Designing a nanobody against a LytTR family regulator

The surface this nanobody covers combines a polar loop, a short strand, a second loop with greasy side chains, and the face of a helix near the end of the chain. It belongs to a LytTR family transcriptional regulator from Bacteroidota.

The target sequence is MEESPNNTLKPIVLKTSVGFIFYDYIEVIMCCADGNNTIVFTTLKESSVKILHRISYIEKKYQNEKFLRCHKSYMINLVYLEKLLVKTHQAQLKGGYTVPLSNDCWRKLRNLTETSI

The starting binder is QVQLVETGGGLVQTGGSLRLSCKASGRTGGIYAMGWFRQAPGKERDFVAKIQVLTDITTYADSVKGRFTISRDNASNMVYLLMNNLKPEDTAVYYCAALLNVYGWLDRPEEASYWGQGTQVTVSS

Computed backbone of the complex, before any changes:
Amino acid sequence: MEESPNNTLKPIVLKTSVGFIFYDYIEVIMCCADGNNTIVFTTLKESSVKILHRISYIEKKYQNEKFLRCHKSYMINLVYLEKLLVKTHQAQLKGGYTVPLSNDCWRKLRNLTETSI
Amino acid sequence: QVQLVETGGGLVQTGGSLRLSCKASGRTGGIYAMGWFRQAPGKERDFVAKIQVLTDITTYADSVKGRFTISRDNASNMVYLLMNNLKPEDTAVYYCAALLNVYGWLDRPEEASYWGQGTQVTVSS
């Protein structure tokens, strides 16, 4: 039985060095690869947490339509997308984060913003 | 401007199958999600299925899970709804919808940026 890709009522459960942490998808701003681990940046008081999984594992397990693997080392939550930086091909997110975009993701996101009116 | 044209509706017996197609044309590069809604006589337009075009992640209404499959052809700007094991309750006008807003979900009709004109699906007993 295929699970719904966007199961919005289920928490995102991630392994940390001291246990497991539970997030709603809206609480996650972005993820950054850190070797075999992932740094997850959140809207919560503890704004970043080290997760004992590769970013690719998180991407595959939690296929939320708002999560975009925009670069080999970054996954962003599109809800927090603020601007695209033309000179550097970067995305700027709410909370002050700036992340690189692969060439493919740059083109896709630019197209969305240029025709979105 | 985006235009959406549905095809593939018709009359089918209970238990049968149909495949609906939606062709998007115009300035389609801004489309974030495409999907299908349906409207039975005297009822509101209800969500059926959607596909997010950056990742191809799909979402279905509970009433159609396991019976309907949404897919798309990236090269042709086509979205398909394969409807299997049709029931009389599936009788409705089916509308293709597109969302050009990356912040939206295309789960409710008010979120759609563009609509097709609809195609009738009738499932006989």

Residues are numbered sequentially along each chain, without an antibody numbering scheme. All structures and binding effects here come from computation rather than measurement. Each variant is built on the current lead and compared with it.

Is G30R+T55V+I57S worth making in the binder? Probably not; binding is predicted to fall. In the starting design, the backbone of CDR1 residue G30 hydrogen bonds to target T115. In CDR2, T55 grazes target F67 and L68, while I57 rests on the target's Q63, N64 and E65 loop. The variant cannot be placed reliably, so no single mutation can be blamed. The starting design remains the lead.

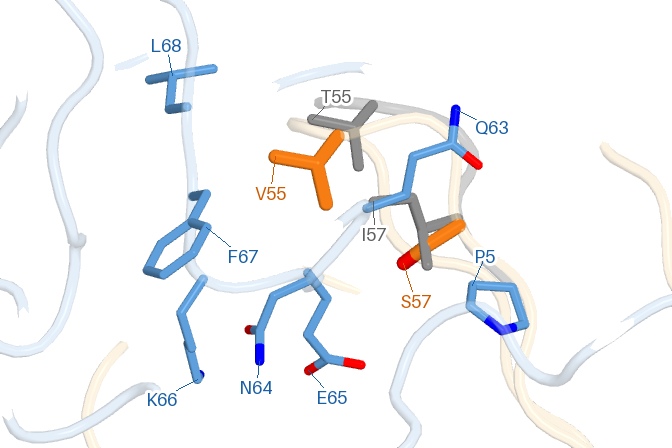
Binder mutations I57S and T55V, laid onto the earlier pose near target Q63 to L68, with old side chains gray, new ones orange and target residues blue. Dashes in these pictures mark polar contacts in a single prediction; the discussion ignores those that don't recur across predictions.

True or false: I57F would favor binding to the target? True, by prediction. The phenylalanine covers the same target residues as the isoleucine, Q63, N64 and E65, while binder W105 trades contact with target N6 for S4. A flat ring may lie better against this loop than a branched side chain does. I57F is carried forward.

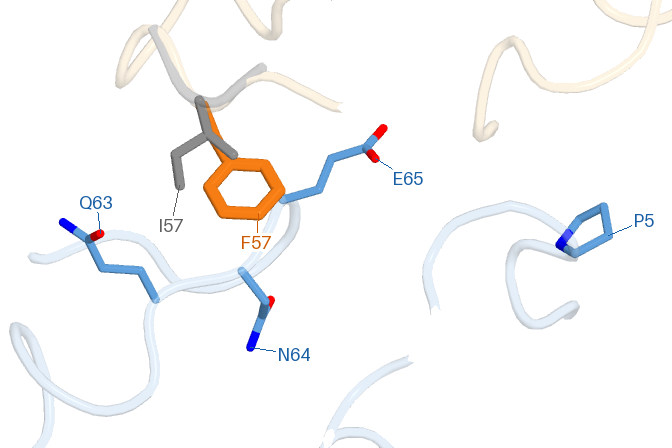
Binder I57F beside target Q63, N64 and E65.

Is Y32E+Y103D+D107L likely to make the binder stickier? No, it is predicted to be far less sticky. In the lead, binder Y32 hydrogen bonds to target K66 and the E65 backbone and lies against L78 and L112. In CDR3, Y103 contacts target V79 and bonds to the L81 backbone, and D107 touches target S4, P5 and N6. No dependable pose emerges for the variant. Replacing two rings with acids beside greasy residues is a plausible cause, and all three mutations are dropped.

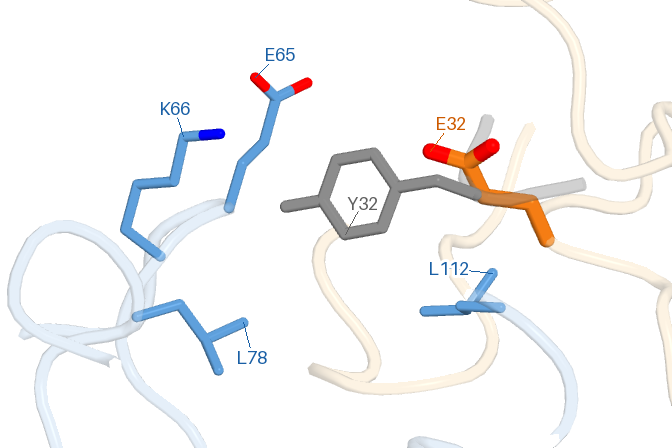
Binder Y32E with target E65, K66, L78 and L112.

Does the F57W+L100Y variant bind more tightly than the current lead? No; modelled binding is weaker. The tryptophan still covers target Q63 to E65. In CDR3, L100 brushes target T115 and S116, whereas the tyrosine finds no steady partner. Hydrogen bonds from binder G30 to target T115 and binder D107 to target S4 disappear. The added bulk may disturb the fit, and neither mutation is kept.

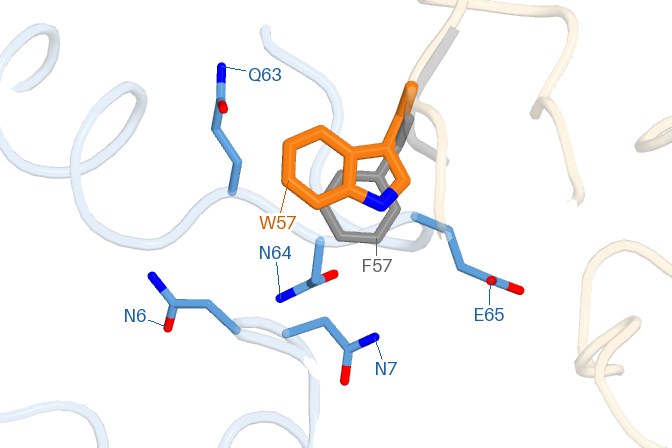
Binder F57W beside target Q63, N64 and E65.

Will the target be bound less tightly after L100N? No, about equally tightly in the prediction. The asparagine only skims target S116, and binder L54 gains a backbone hydrogen bond to target K108. Position 100 sits at the fringe of the interface, which probably explains why it tolerates a polar replacement. The lead is unchanged.

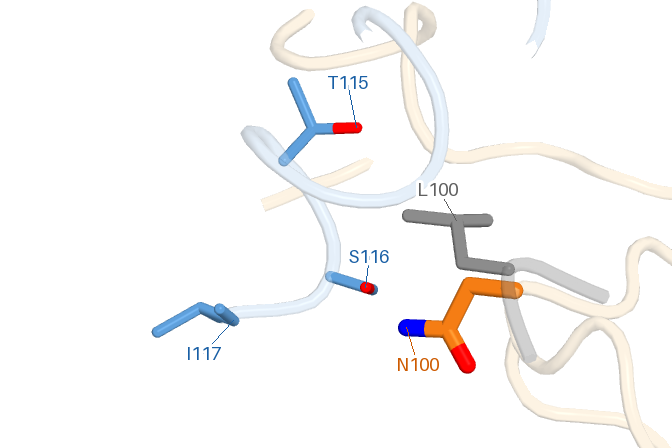
Binder L100N near target T115, S116 and I117.

Would G29W+I31L+Y103M be expected to raise or lower binding? Lower it, and by a lot. In the lead, CDR1 residues G29 and I31 lightly touch the target helix around L112, and Y103 engages target V79 and L81. The variant has no trustworthy pose. A tryptophan may not fit where a glycine sat, but the three effects cannot be separated, and the variant is set aside.

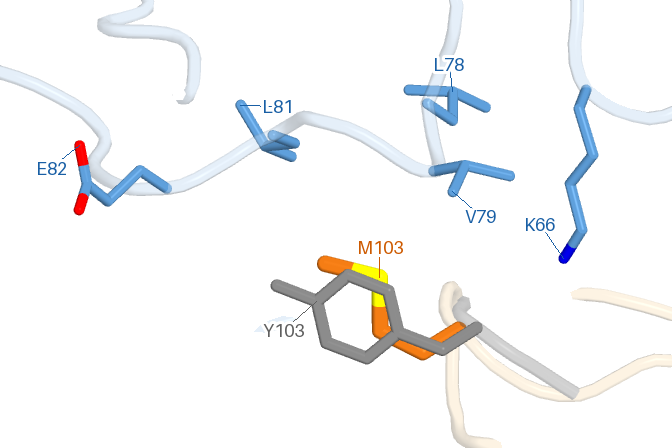
Binder Y103M near target L78, V79 and L81.

What about G29A+L100N+Y103K: is it worth it? Probably, yes, as a gain in binding is predicted. Binder A29 and N100 make only glancing contacts. K103 keeps the tyrosine's contact with target V79 and the hydrogen bond to the L81 backbone, and adds packing against L81. Lysine's long hydrocarbon stem can suit such a greasy patch. Since L100N alone was neutral, the gain probably involves one or both of the other mutations. All three enter the lead.

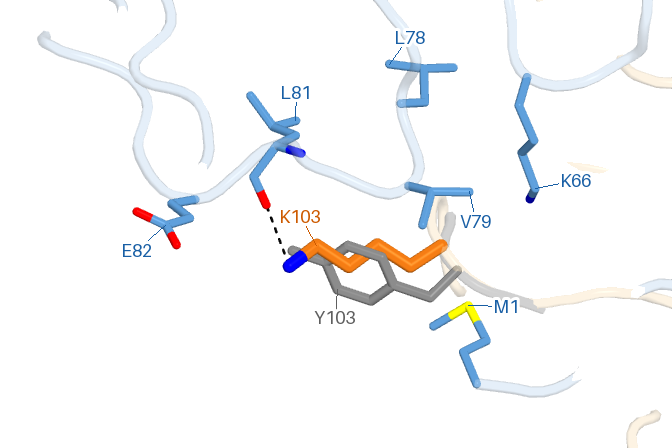
Binder Y103K near target V79, L81 and E82.

True or false: F57T+K103Y would favor binding? False; it is predicted to disfavor binding strongly. The variant removes the ring from the target's Q63 to E65 loop and the lysine from target V79 and L81, and its placement becomes uncertain. Earlier leads bound in the model with Y103, so suspicion falls more on the small threonine. The lead stands.

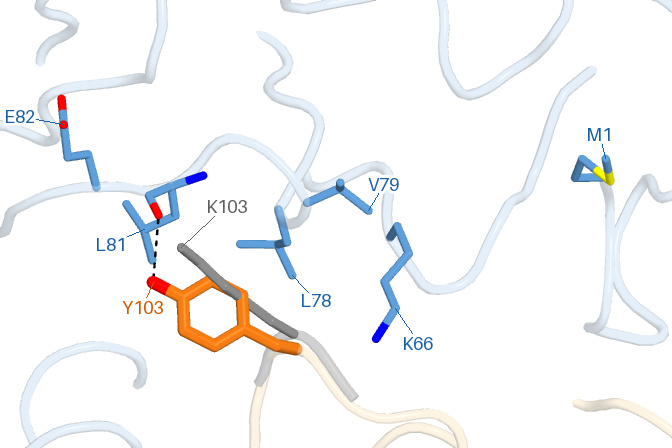
Binder K103Y near target V79, L81 and E82.

Is L54K+F57N likely to make the binder stickier? No, likely much less sticky by this prediction. In the lead, CDR2 residue L54 nestles among target L68, K108 and L112, and F57 covers the polar loop. No convincing pose is found for the variant. A lysine at 54 would bring charge next to two leucines and another lysine, and asparagine at 57 offers less surface than the ring. Either could hurt, and both are rejected.

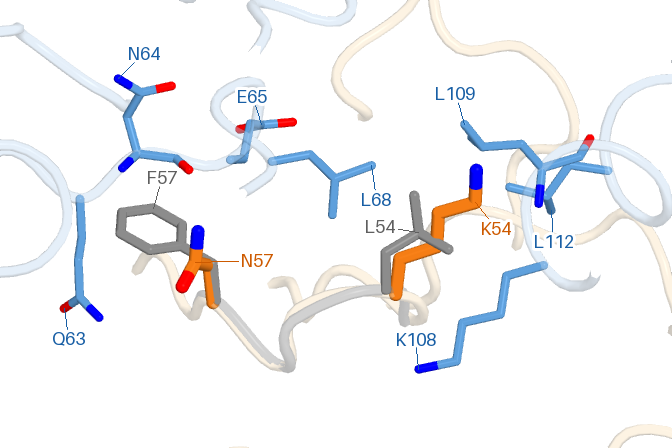
Binder L54K and F57N, laid onto the earlier pose near target Q63 to E65, L68, K108 and L112.

Does the F57L variant bind more tightly than the current lead? No; computed binding is weaker. Leucine reaches the same three target residues, Q63, N64 and E65, and binder E111 now lies near the like charge of target E2. Phenylalanine has outperformed both isoleucine and leucine in single swaps, suggesting that its shape matters beyond greasiness. F57 stays.

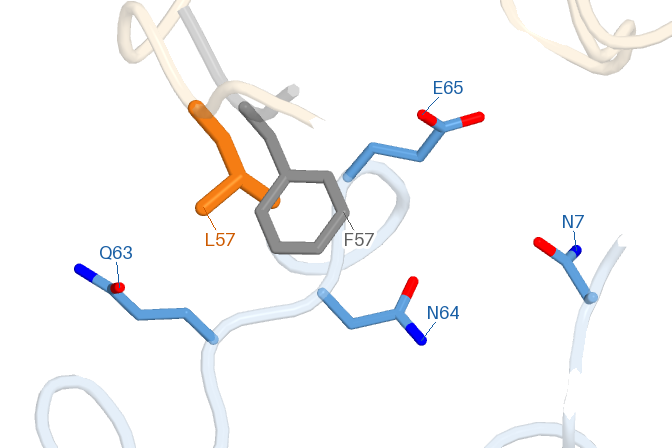
Binder F57L beside target Q63, N64 and E65.

Will the target be bound less tightly after Y32D? Yes, far less tightly in the model. The aspartate forms a salt bridge with target K66 and still touches L112, but loses the tyrosine's hydrogen bond to the E65 backbone and its contact with L78. The binder shifts, making some new contacts while its L54 leaves target L68. A salt bridge apparently cannot replace a ring that links polar and greasy parts of the site. Y32 is retained.

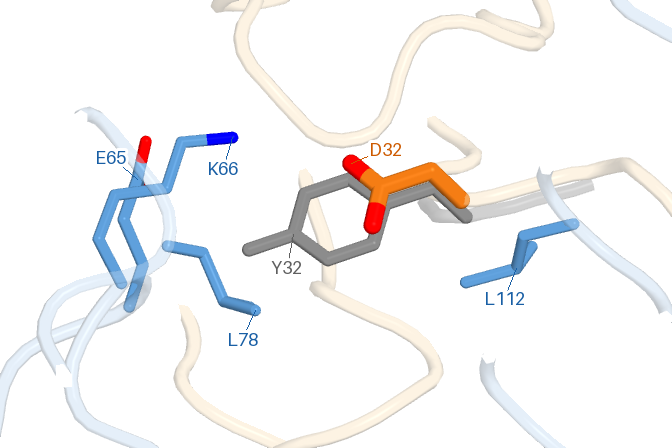
Binder Y32D with target E65, K66, L78 and L112.

Would A29G+F57T+K103Y be expected to raise or lower binding? Lower it sharply, most likely. Binder G29 gains a backbone hydrogen bond to target T115, but T57 reaches only target E65, leaving Q63 and N64, and Y103 loses the packing against target L81. The reduced coverage plausibly outweighs the new bond. The lead does not change.

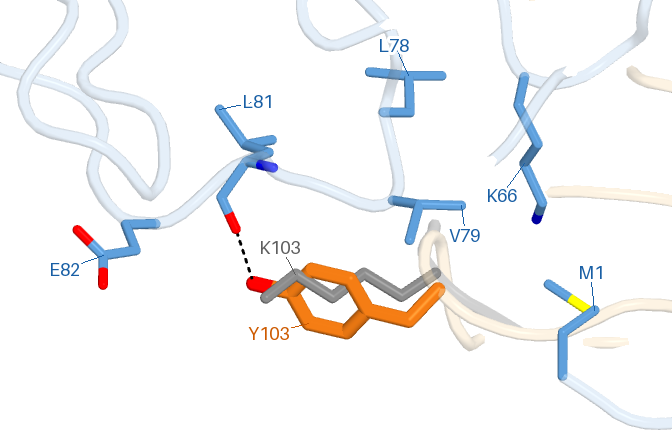
Binder K103Y with target K66, V79 and L81.

Is K50R+E111N worth making? Probably, yes; binding is predicted to rise. In CDR2, R50 preserves the lysine's salt bridge with target E65 and also packs against it. Binder W105 moves off target S4 and E65 and onto V79, and binder D107 loses its bond to target S4. CDR3 position 111 has no steady contact before or after. Arginine's broad tip may suit E65, though removing the binder's acid could also help. Both mutations are carried forward.

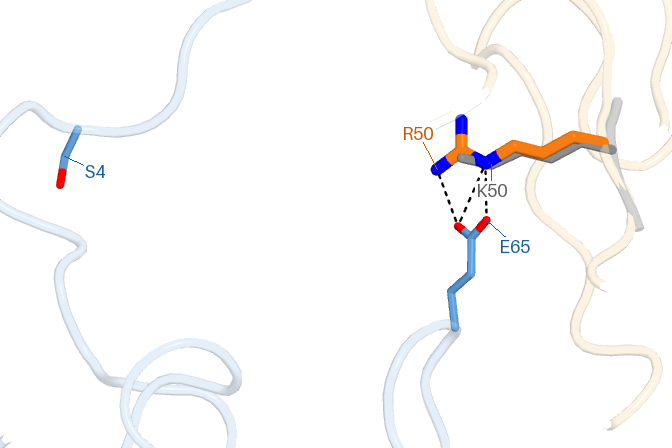
Binder K50R with target E65 and S4.

True or false: A29T+G30L+T59V would favor binding? True, according to the prediction. Binder T29 rests on target N111 as the alanine did, L30 only brushes target N111 and L112, and CDR2 residue V59, like the threonine, skims target E65. These contacts do not explain the gain. The variant becomes the current lead.

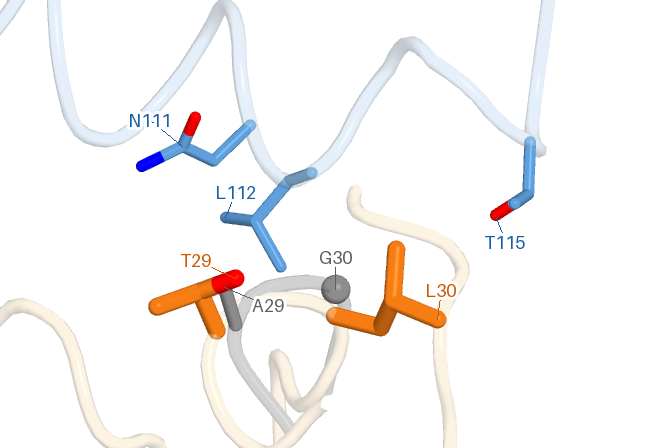
Binder G30L and A29T near target N111, L112 and T115.

Is W105F likely to make the binder stickier? No, it is predicted to be less sticky. In CDR3, the tryptophan spans target K66 and V79, while the phenylalanine touches E65 and K66 and loses V79. The smaller ring seems unable to bridge the two target loops, so W105 is kept.

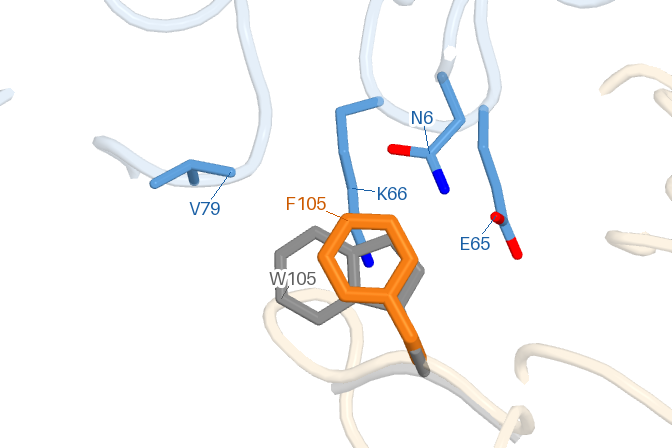
Binder W105F with target E65, K66 and V79.

Does the Y32V+N100W+K103Y variant bind more tightly than the current lead? No; predicted binding is far weaker. Valine lacks the hydroxyl and reach with which binder Y32 engages target E65, K66, L78 and L112. Tryptophan adds bulk where N100 just grazes target L112, and tyrosine replaces the lysine lying on target V79 and L81. The pose is unresolved, so the causes remain uncertain, and the variant is discarded.

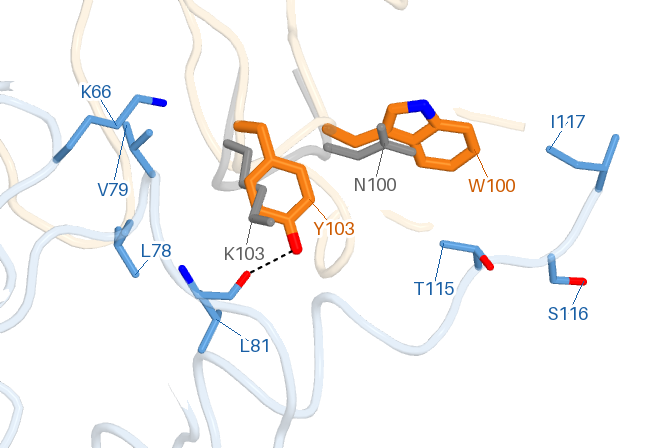
Binder K103Y and N100W near target V79, L81, T115 and S116.

The best design overall is the lead reached with A29T+G30L+T59V. It has a confidently modelled interface and is predicted to bind far better than the start, from which it differs by G29T+G30L+K50R+I57F+T59V+L100N+Y103K+E111N.

Its sequence is QVQLVETGGGLVQTGGSLRLSCKASGRTTLIYAMGWFRQAPGKERDFVARIQVLTDFTVYADSVKGRFTISRDNASNMVYLLMNNLKPEDTAVYYCAALNNVKGWLDRPENASYWGQGTQVTVSS

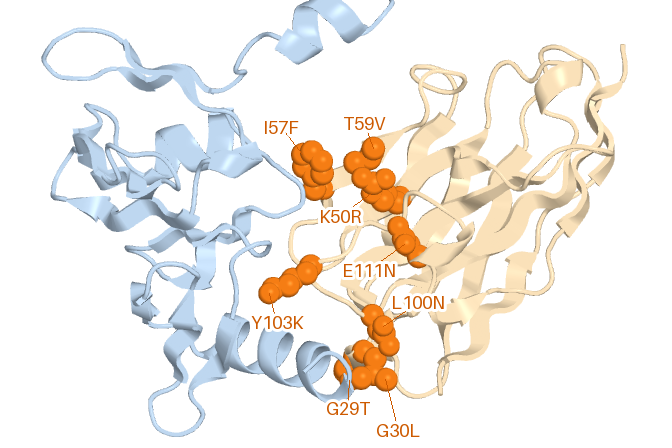
The final complex, with the target pale blue, the binder pale orange and side chains that differ from the start as orange spheres.

The predictions favor a binder that surrounds target E65 and K66 and extends onto the greasy residues nearby. Binder R50 pairs with target E65, Q52 bonds to its backbone, and the backbones of V102 and G104 bond to target K66. Single swaps support tyrosine at binder position 32, phenylalanine at 57 and tryptophan at 105. Leucine at 54 against target L68 and L112, and lysine at 103 along target V79 and L81, also belong to the favored design, though neither is tested alone. At the rim, binder R27 forms a salt bridge with target E114.

The predictions argue against an acid at binder position 32, an aliphatic side chain at 57 and a smaller ring at 105. Small polar residues at 57, charge at 54 and large rings at 29 or 100 also look unpromising, although that evidence comes only from combined mutations.